# Reshaping a Nanobody Paratope Against a HIT Domain Protein

The target is a HIT domain-containing protein from a eukaryote, and the sequence shown may be one domain of it. HIT proteins are named for a histidine triad motif, and many act on nucleotides.

Target sequence: MENLSLCRRFDKILSKEINATIVYEDDKALAFRDIEPQAPVHVILIPKQRDGLTRLANAEKRHRDILGHLLYVAKKIGEQEKLQEGYRVVINDGPKGCQSTYHLHLHIMGGRQMKWPPG

The binder is a nanobody, a single antibody domain that reaches its target mainly through three loops, CDR1 to CDR3. The starting design is the first incumbent, meaning the best design so far.

Starting nanobody: QVQLVESGGGLVQPGGSLRLSCAASGSISIIYWMGWYRQAPGEQRESVASMNKGGNAYYADSVKGRFTISRDNAKNTVALQMNSLKPEDTAVYYCHAVIRQGYNADQYWGQGTQVTVSS

Numbering runs sequentially along each chain. All structures and binding outcomes described here come from a prediction model; none has been measured.

The site on the target is mostly loop. One stretch runs from I18 to T21 and offers polar groups and backbone. Another, I35 to P40, is rich in proline. Nearby lie the charged residues R33, E81, E85 and R112. In the starting model, the binder's CDR1 and CDR2 face the proline-rich stretch and R112, while CDR3 reaches across to I18–T21, I35 and E81.

## Y to D at 32, A to V at 105

What happens when CDR1 residue Y32, which packs on target E36 and P37, becomes D, while CDR3 residue A105, which packs on I35, becomes V?

Prediction: binding is greatly reduced, and the incumbent stays. The model finds no reliable pose, so there are no new contacts to read. A likely factor is charge: D32 would put a negative group near the target's own acidic E36.

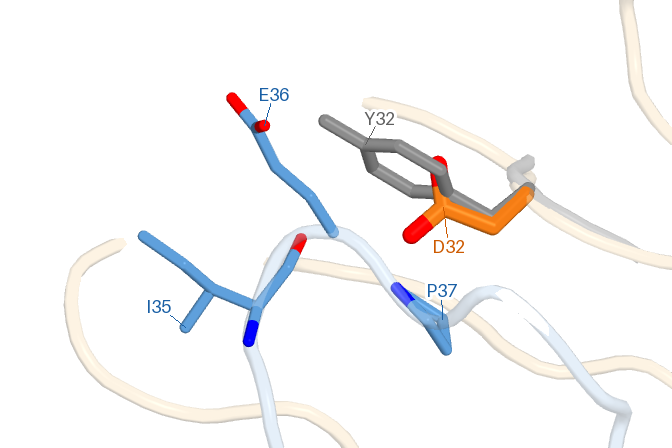
Y to D at position 32, laid onto the earlier pose, near target I35, E36 and P37; old side chain gray, new one orange, target residues blue. Throughout, dashed lines are the polar contacts of just the one model drawn; the text follows the consensus of the predictions, so the two can differ.

## W to L at 33, D to E at 106

W33 in CDR1 hydrogen-bonds to the backbone of target P37 and A39 and packs on P37 through P40 and R112. D106 in CDR3 hydrogen-bonds to T21. Can L33 and E106 take over?

Prediction: the variant underperforms by a wide margin in silico and is dropped. Its placement is too uncertain to show contacts. L has neither the broad aromatic face of W nor its hydrogen-bonding group, which may matter here, though the D106 substitution shares the blame.

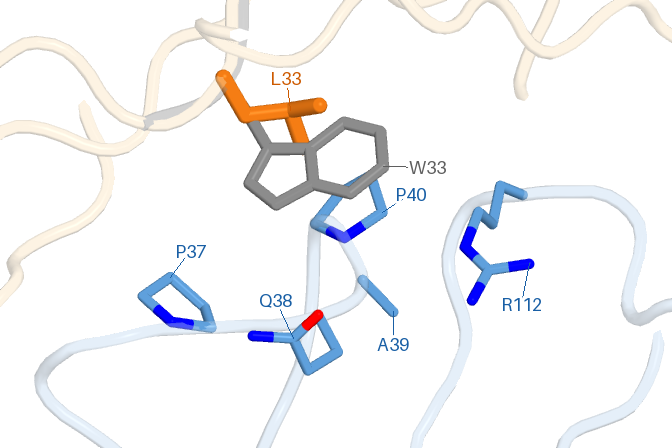
W to L at position 33, laid onto the earlier pose, near target P37, Q38, A39, P40 and R112.

## Y to I at 32, A to V at 105

Y32 again packs on target E36 and P37, and A105 on I35. What if position 32 becomes I, with V at 105 once more?

Prediction: this variant outperforms the incumbent in silico and replaces it, so I32 and V105 carry forward. I32 packs on P37. V105 packs on R33 and I35, and its backbone hydrogen-bonds to T21. Elsewhere, R100 gains a hydrogen bond to the backbone of I35, while D106 loses its bond to T21. Only residue 32 separates this variant from the one with D32, so an uncharged, greasy side chain appears to suit the spot beside P37 better than an acid.

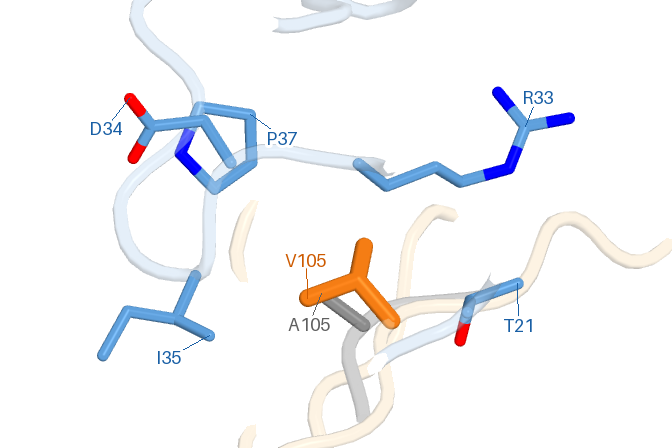
A to V at position 105, near target T21, R33, D34, I35 and P37.

## I to T at 30, Q to R at 101, V to A at 105

I30 and Q101 make no steady contact with the target; V105 packs on R33 and I35 and bonds to T21 through its backbone. Does the incumbent tolerate T30, R101 and A105 together?

Prediction: the trio is expected to reduce affinity sharply, and the incumbent stays. No dependable pose emerges. A105 offers less greasy surface to I35, a possible contributor, but the three changes cannot be separated.

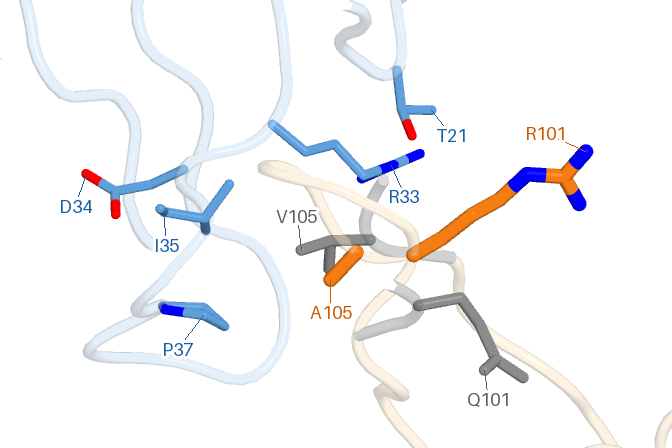
V to A at position 105 and Q to R at position 101, laid onto the earlier pose, near target T21, R33, D34, I35 and P37.

## S to D at 50, Y to N at 103, V to G at 105

S50 in CDR2 lies at the edge of P40, G111 and R112. Y103 grazes N19, A20, T21 and I35, and V105 holds its contacts with T21, R33 and I35. What do D50, N103 and G105 do?

Prediction: they are expected to hurt binding badly, and none is kept. The model cannot place the variant with confidence. Together N103 and G105 remove much of CDR3's nonpolar surface, a plausible but unproven cause.

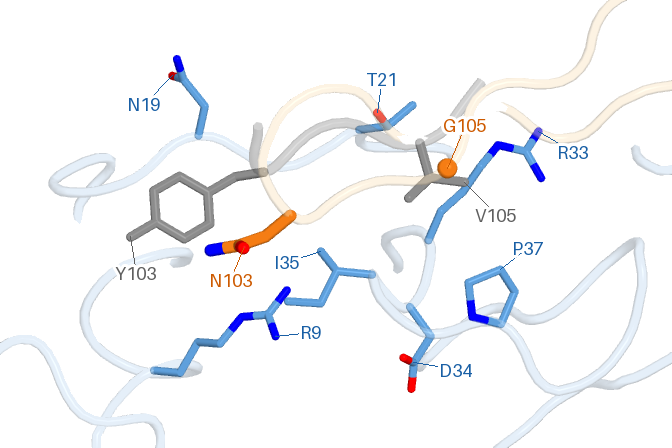
Y to N at position 103 and V to G at position 105, laid onto the earlier pose, near target R9, N19, T21, R33, D34, I35 and P37.

## G to N at 54, Q to R at 107

G54 in CDR2 has no steady target contact, whereas Q107 in CDR3 hydrogen-bonds to E81. What follows from N54 and R107?

Prediction: binding is improved, and both substitutions join the incumbent. N54 still touches nothing steadily. R107 forms a salt bridge with E81 and packs on R33 and V41, despite sitting close to the like-charged R33. The pairing of opposite charges with E81 probably helps, though the variant does not isolate it from N54.

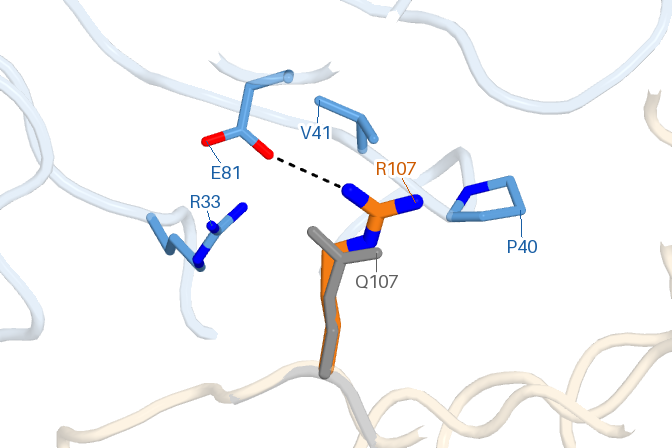
Q to R at position 107, near target R33, P40, V41 and E81.

## R to K at 100, Y to S at 103

R100 now packs on I35, hydrogen-bonds to its backbone and forms a salt bridge with E36; Y103 packs on I18 and I35. Can K100 and S103 stand in?

Prediction: the variant falls far behind the incumbent in silico and is set aside. With no trustworthy pose, the lost contacts cannot be traced. S103 lacks the aromatic ring that Y lays on I18 and I35, which may contribute.

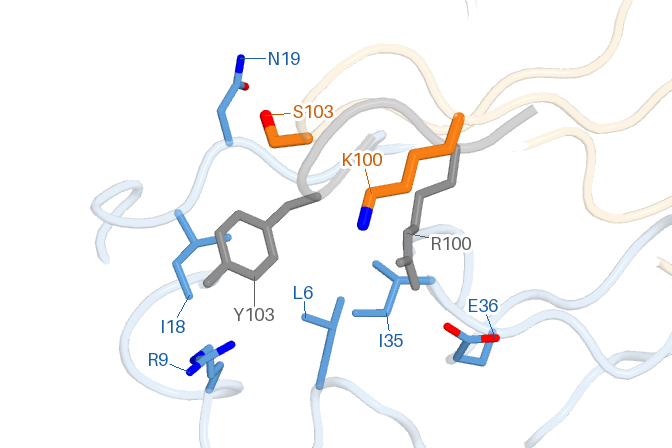
Y to S at position 103 and R to K at position 100, laid onto the earlier pose, near target L6, R9, I18, N19, I35 and E36.

## Y to R at 58, N to Q at 104

Y58 in CDR2 packs on R112 and K115. N104 in CDR3 hydrogen-bonds to T21 and to the backbone of N19 and T21. How do R58 and Q104 fare?

Prediction: affinity is expected to drop heavily, so the incumbent remains. No firm pose is available. R58 would bring positive charge toward two positive target residues, a likely handicap, but Q104 may also play a part.

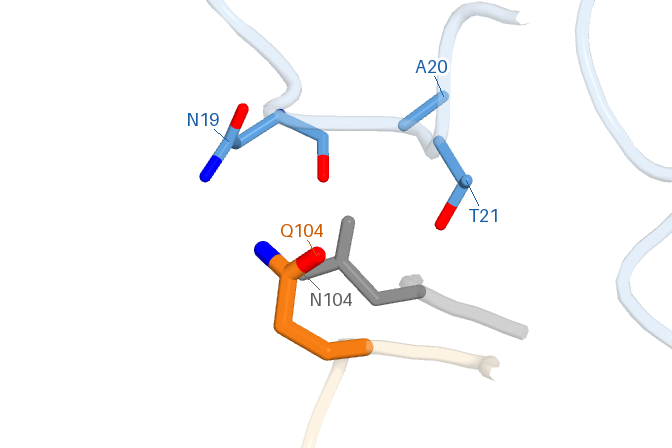
N to Q at position 104, laid onto the earlier pose, near target N19, A20 and T21.

## H to F at 96, Y to S at 103, V to A at 105

H96 only brushes P40, Y103 packs on I18 and I35, and V105 packs on R33 and I35. Would F96 offset the smaller S103 and A105?

Prediction: no; binding is greatly reduced, and the incumbent is unchanged. The modelled placement is unreliable. Less nonpolar surface facing I35 is one possible reason.

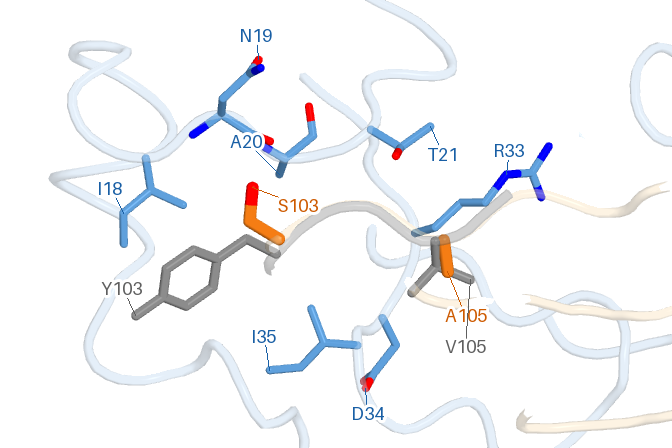
V to A at position 105 and Y to S at position 103, laid onto the earlier pose, near target I18, N19, A20, T21, R33, D34 and I35.

## V to Y at 98, R to A at 100, Y to F at 103

V98 packs on P40, R100 engages I35 and E36, and Y103 packs on I18 and I35. What if they become Y98, A100 and F103?

Prediction: the variant underperforms severely in silico and goes no further. The model commits to no pose. A100 cannot form a salt bridge with E36, which may count against it, yet the other two changes remain possible culprits.

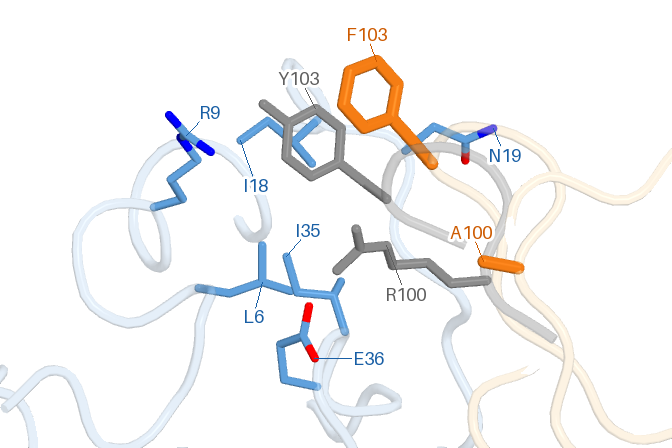
Y to F at position 103 and R to A at position 100, laid onto the earlier pose, near target L6, R9, I18, N19, I35 and E36.

## R to K at 100, Y to H at 103, D to F at 106

R100 holds I35 and E36, Y103 packs on I18 and I35, and D106 only skims T21. Do K100, H103 and F106 preserve this end of the loop?

Prediction: they are expected to weaken binding greatly, and the incumbent holds. No pose is secure enough to interpret. K100 keeps the positive charge, so charge alone does not account for the result.

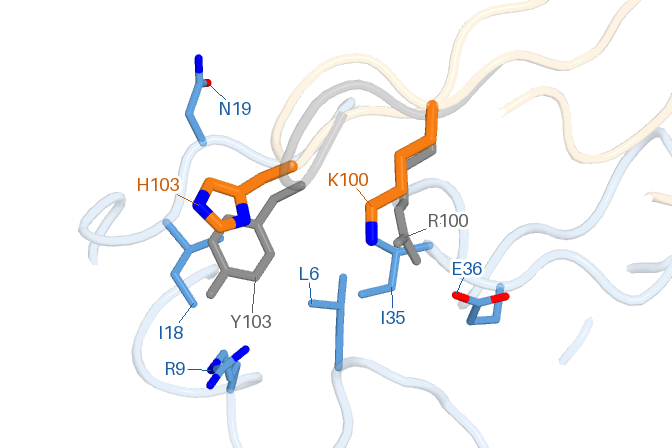
Y to H at position 103 and R to K at position 100, laid onto the earlier pose, near target L6, R9, I18, N19, I35 and E36.

## Y to N at 59, V to I at 105, D to L at 106

Y59 in CDR2 lightly touches Q113, V105 packs on R33 and I35, and D106 sits at the margin of T21. Is there room for N59, I105 and L106?

Prediction: the variant is expected to lose much of its affinity, and nothing is carried forward. Its pose is unresolved. I105 is greasy like V but larger, so fit may be an issue; the contacts do not settle it.

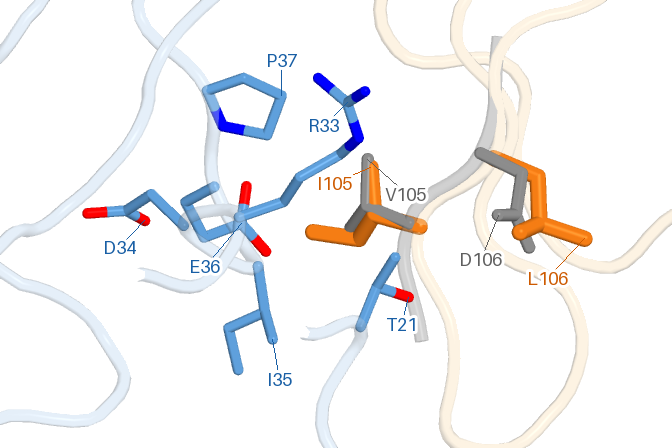
V to I at position 105 and D to L at position 106, laid onto the earlier pose, near target T21, R33, D34, I35, E36 and P37.

## N to I at 104, D to S at 106

N104 hydrogen-bonds to T21 and to the backbone of N19 and T21, with D106 just reaching T21. What does the pair I104 and S106 do?

Prediction: binding is markedly reduced, by a large margin, and the incumbent stays. There is no confident model of the new contacts. I104 cannot make side-chain hydrogen bonds, a probable cost at this polar stretch.

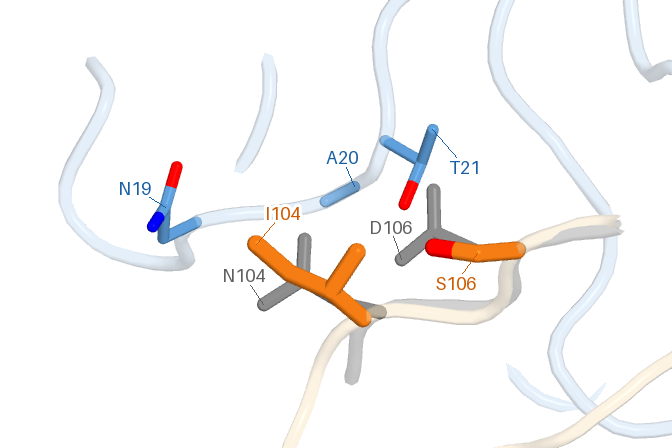
N to I at position 104 and D to S at position 106, laid onto the earlier pose, near target N19, A20 and T21.

## I to M at 32, W to I at 33

I32 packs on P37, and W33 spans P37 to P40 and R112 while bonding to the backbone of P37 and A39. Can M32 and I33 replace them?

Prediction: this variant trails far behind in silico and is discarded. The binder's position is left undetermined. I33, like L33 earlier, lacks the ring and hydrogen-bonding group of W, which may explain much of the loss.

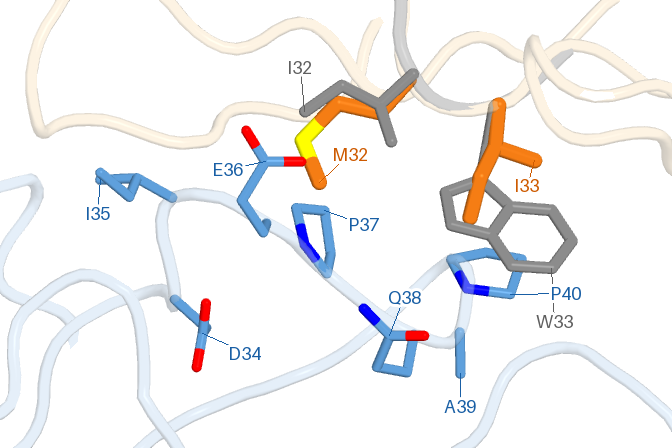
W to I at position 33 and I to M at position 32, laid onto the earlier pose, near target D34, I35, E36, P37, Q38, A39 and P40.

## Y to W at 59, R to F at 100, V to S at 105

Y59 lightly touches Q113, R100 engages I35 and E36, and V105 packs on R33 and I35. What happens with W59, F100 and S105?

Prediction: the combination is expected to hurt severely, leaving the incumbent in place. No new contact can be assigned. F100 has no charge to offer E36, one possible reason among three changes.

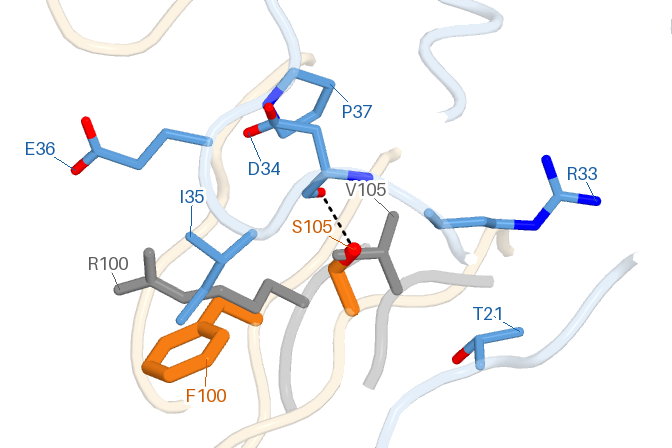
V to S at position 105 and R to F at position 100, near target T21, R33, D34, I35, E36 and P37.

## I to V at 32, V to W at 98

I32 packs on P37 and V98 on P40. Does trimming one to V while enlarging the other to W keep the fit?

Prediction: binding is greatly reduced, so neither change survives. The pose is too doubtful to inspect. W98 is much bulkier than V and may crowd the space by P40, although V32 is not excluded as a cause.

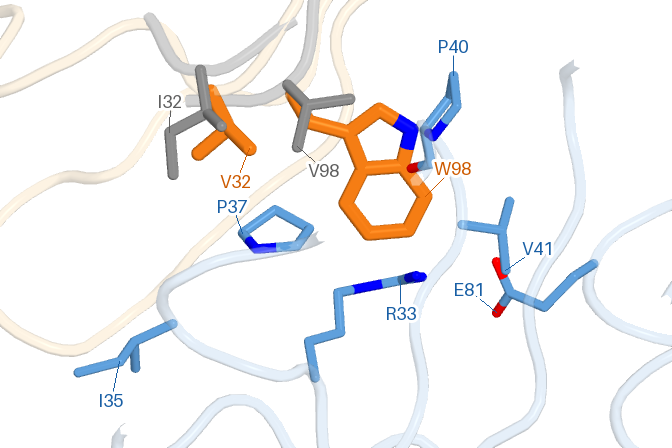
V to W at position 98 and I to V at position 32, laid onto the earlier pose, near target R33, I35, P37, P40, V41 and E81.

## R to K at 100, N to T at 104

R100 packs on I35, bonds to its backbone and pairs with E36; N104 bonds to T21 and to the backbone of N19 and T21. Can K100 and T104 keep these links?

Prediction: affinity is expected to fall steeply, and the incumbent stays. Neither K100 nor T104 makes a steady target contact, and Y58 no longer packs on K115. The lost contacts fit the outcome, but the two substitutions cannot be ranked.

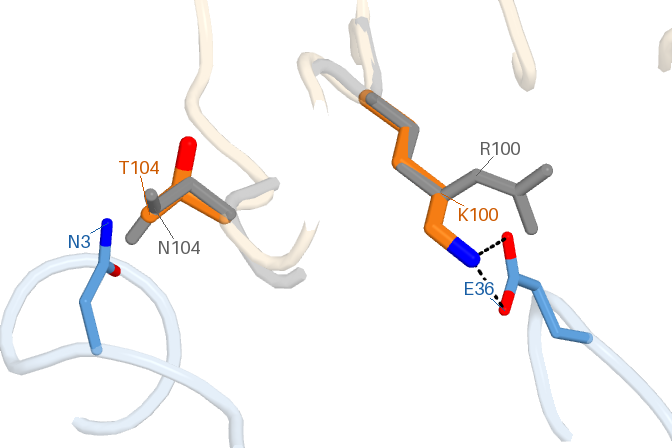
N to T at position 104 and R to K at position 100, with the old binder laid onto the new pose, near target N3 and E36.

## S to I at 50, Q to E at 101, N to R at 104

S50 barely meets P40 and G111, Q101 touches nothing steadily, and N104 bonds to T21 and to the backbone of N19 and T21. What do I50, E101 and R104 bring?

Prediction: the variant outperforms the incumbent in silico, and all three substitutions are kept. I50 packs on P40, E101 remains without steady contact, and R104 packs on N19 and T21 in place of the hydrogen bonds. R100 also loses its bond to the backbone of I35. Greasy I50 against P40 is a plausible benefit, but credit cannot be divided.

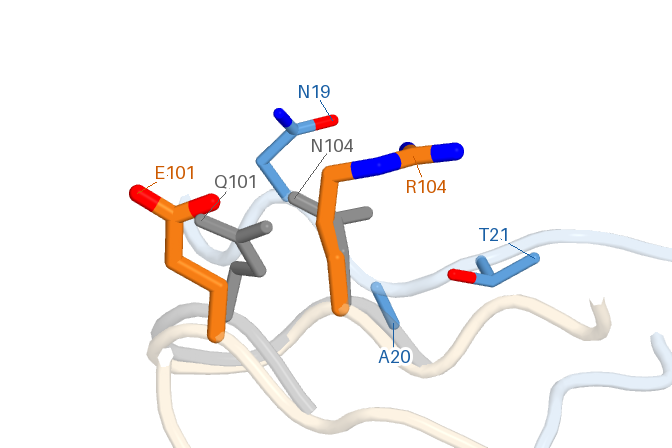
N to R at position 104 and Q to E at position 101, near target N19, A20 and T21.

## The final design

The last incumbent is the overall best. It carries I32, I50, N54, E101, R104, V105 and R107, and its predicted binding is far better than that of the starting design, with a confident modelled interface.

Final nanobody: QVQLVESGGGLVQPGGSLRLSCAASGSISIIIWMGWYRQAPGEQRESVAIMNKNGNAYYADSVKGRFTISRDNAKNTVALQMNSLKPEDTAVYYCHAVIREGYRVDRYWGQGTQVTVSS

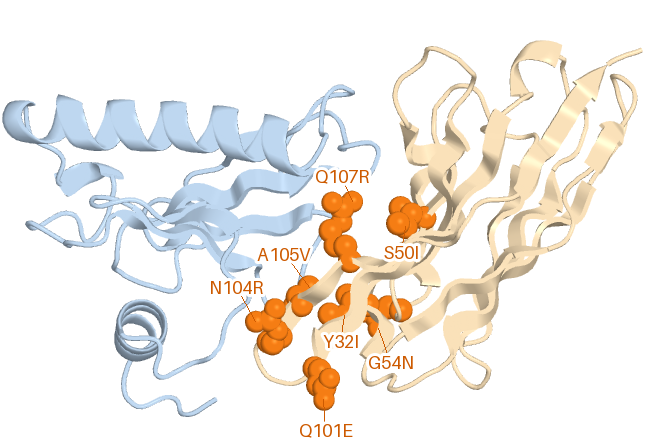
The whole final complex, target pale blue and binder pale orange, with side chains that differ from the start shown as orange spheres.

## What this target wants from a binder

The predictions favor nonpolar side chains against the target's proline-rich stretch. W33 is the broad anchor across P37 to P40, and both variants that replace it, with L or I, do badly, though each has a partner change. Beside it, I32 suits P37. D32 is the clearest thing to avoid, since swapping it for I in an otherwise identical variant reverses the outcome. I50 and V98 both pack on P40; larger aromatics at 98 appear only in losing combinations.

In CDR3, V105 is favored next to R33 and I35, while A, G, S and I there all occur in losing sets. Y103 and R100 also look worth keeping: every replacement tried falls short, always in company. At 104, R is part of the best design, whereas Q, I and T belong to weaker ones, for reasons the contacts leave open.

Charge should be matched to its neighbor. R107 opposite E81 is the model's best example. Adding positive charge at 58, near R112 and K115, looks risky, though that test is not isolated. Changes at 54 and 101 accompany gains without steady contacts, so they teach little on their own.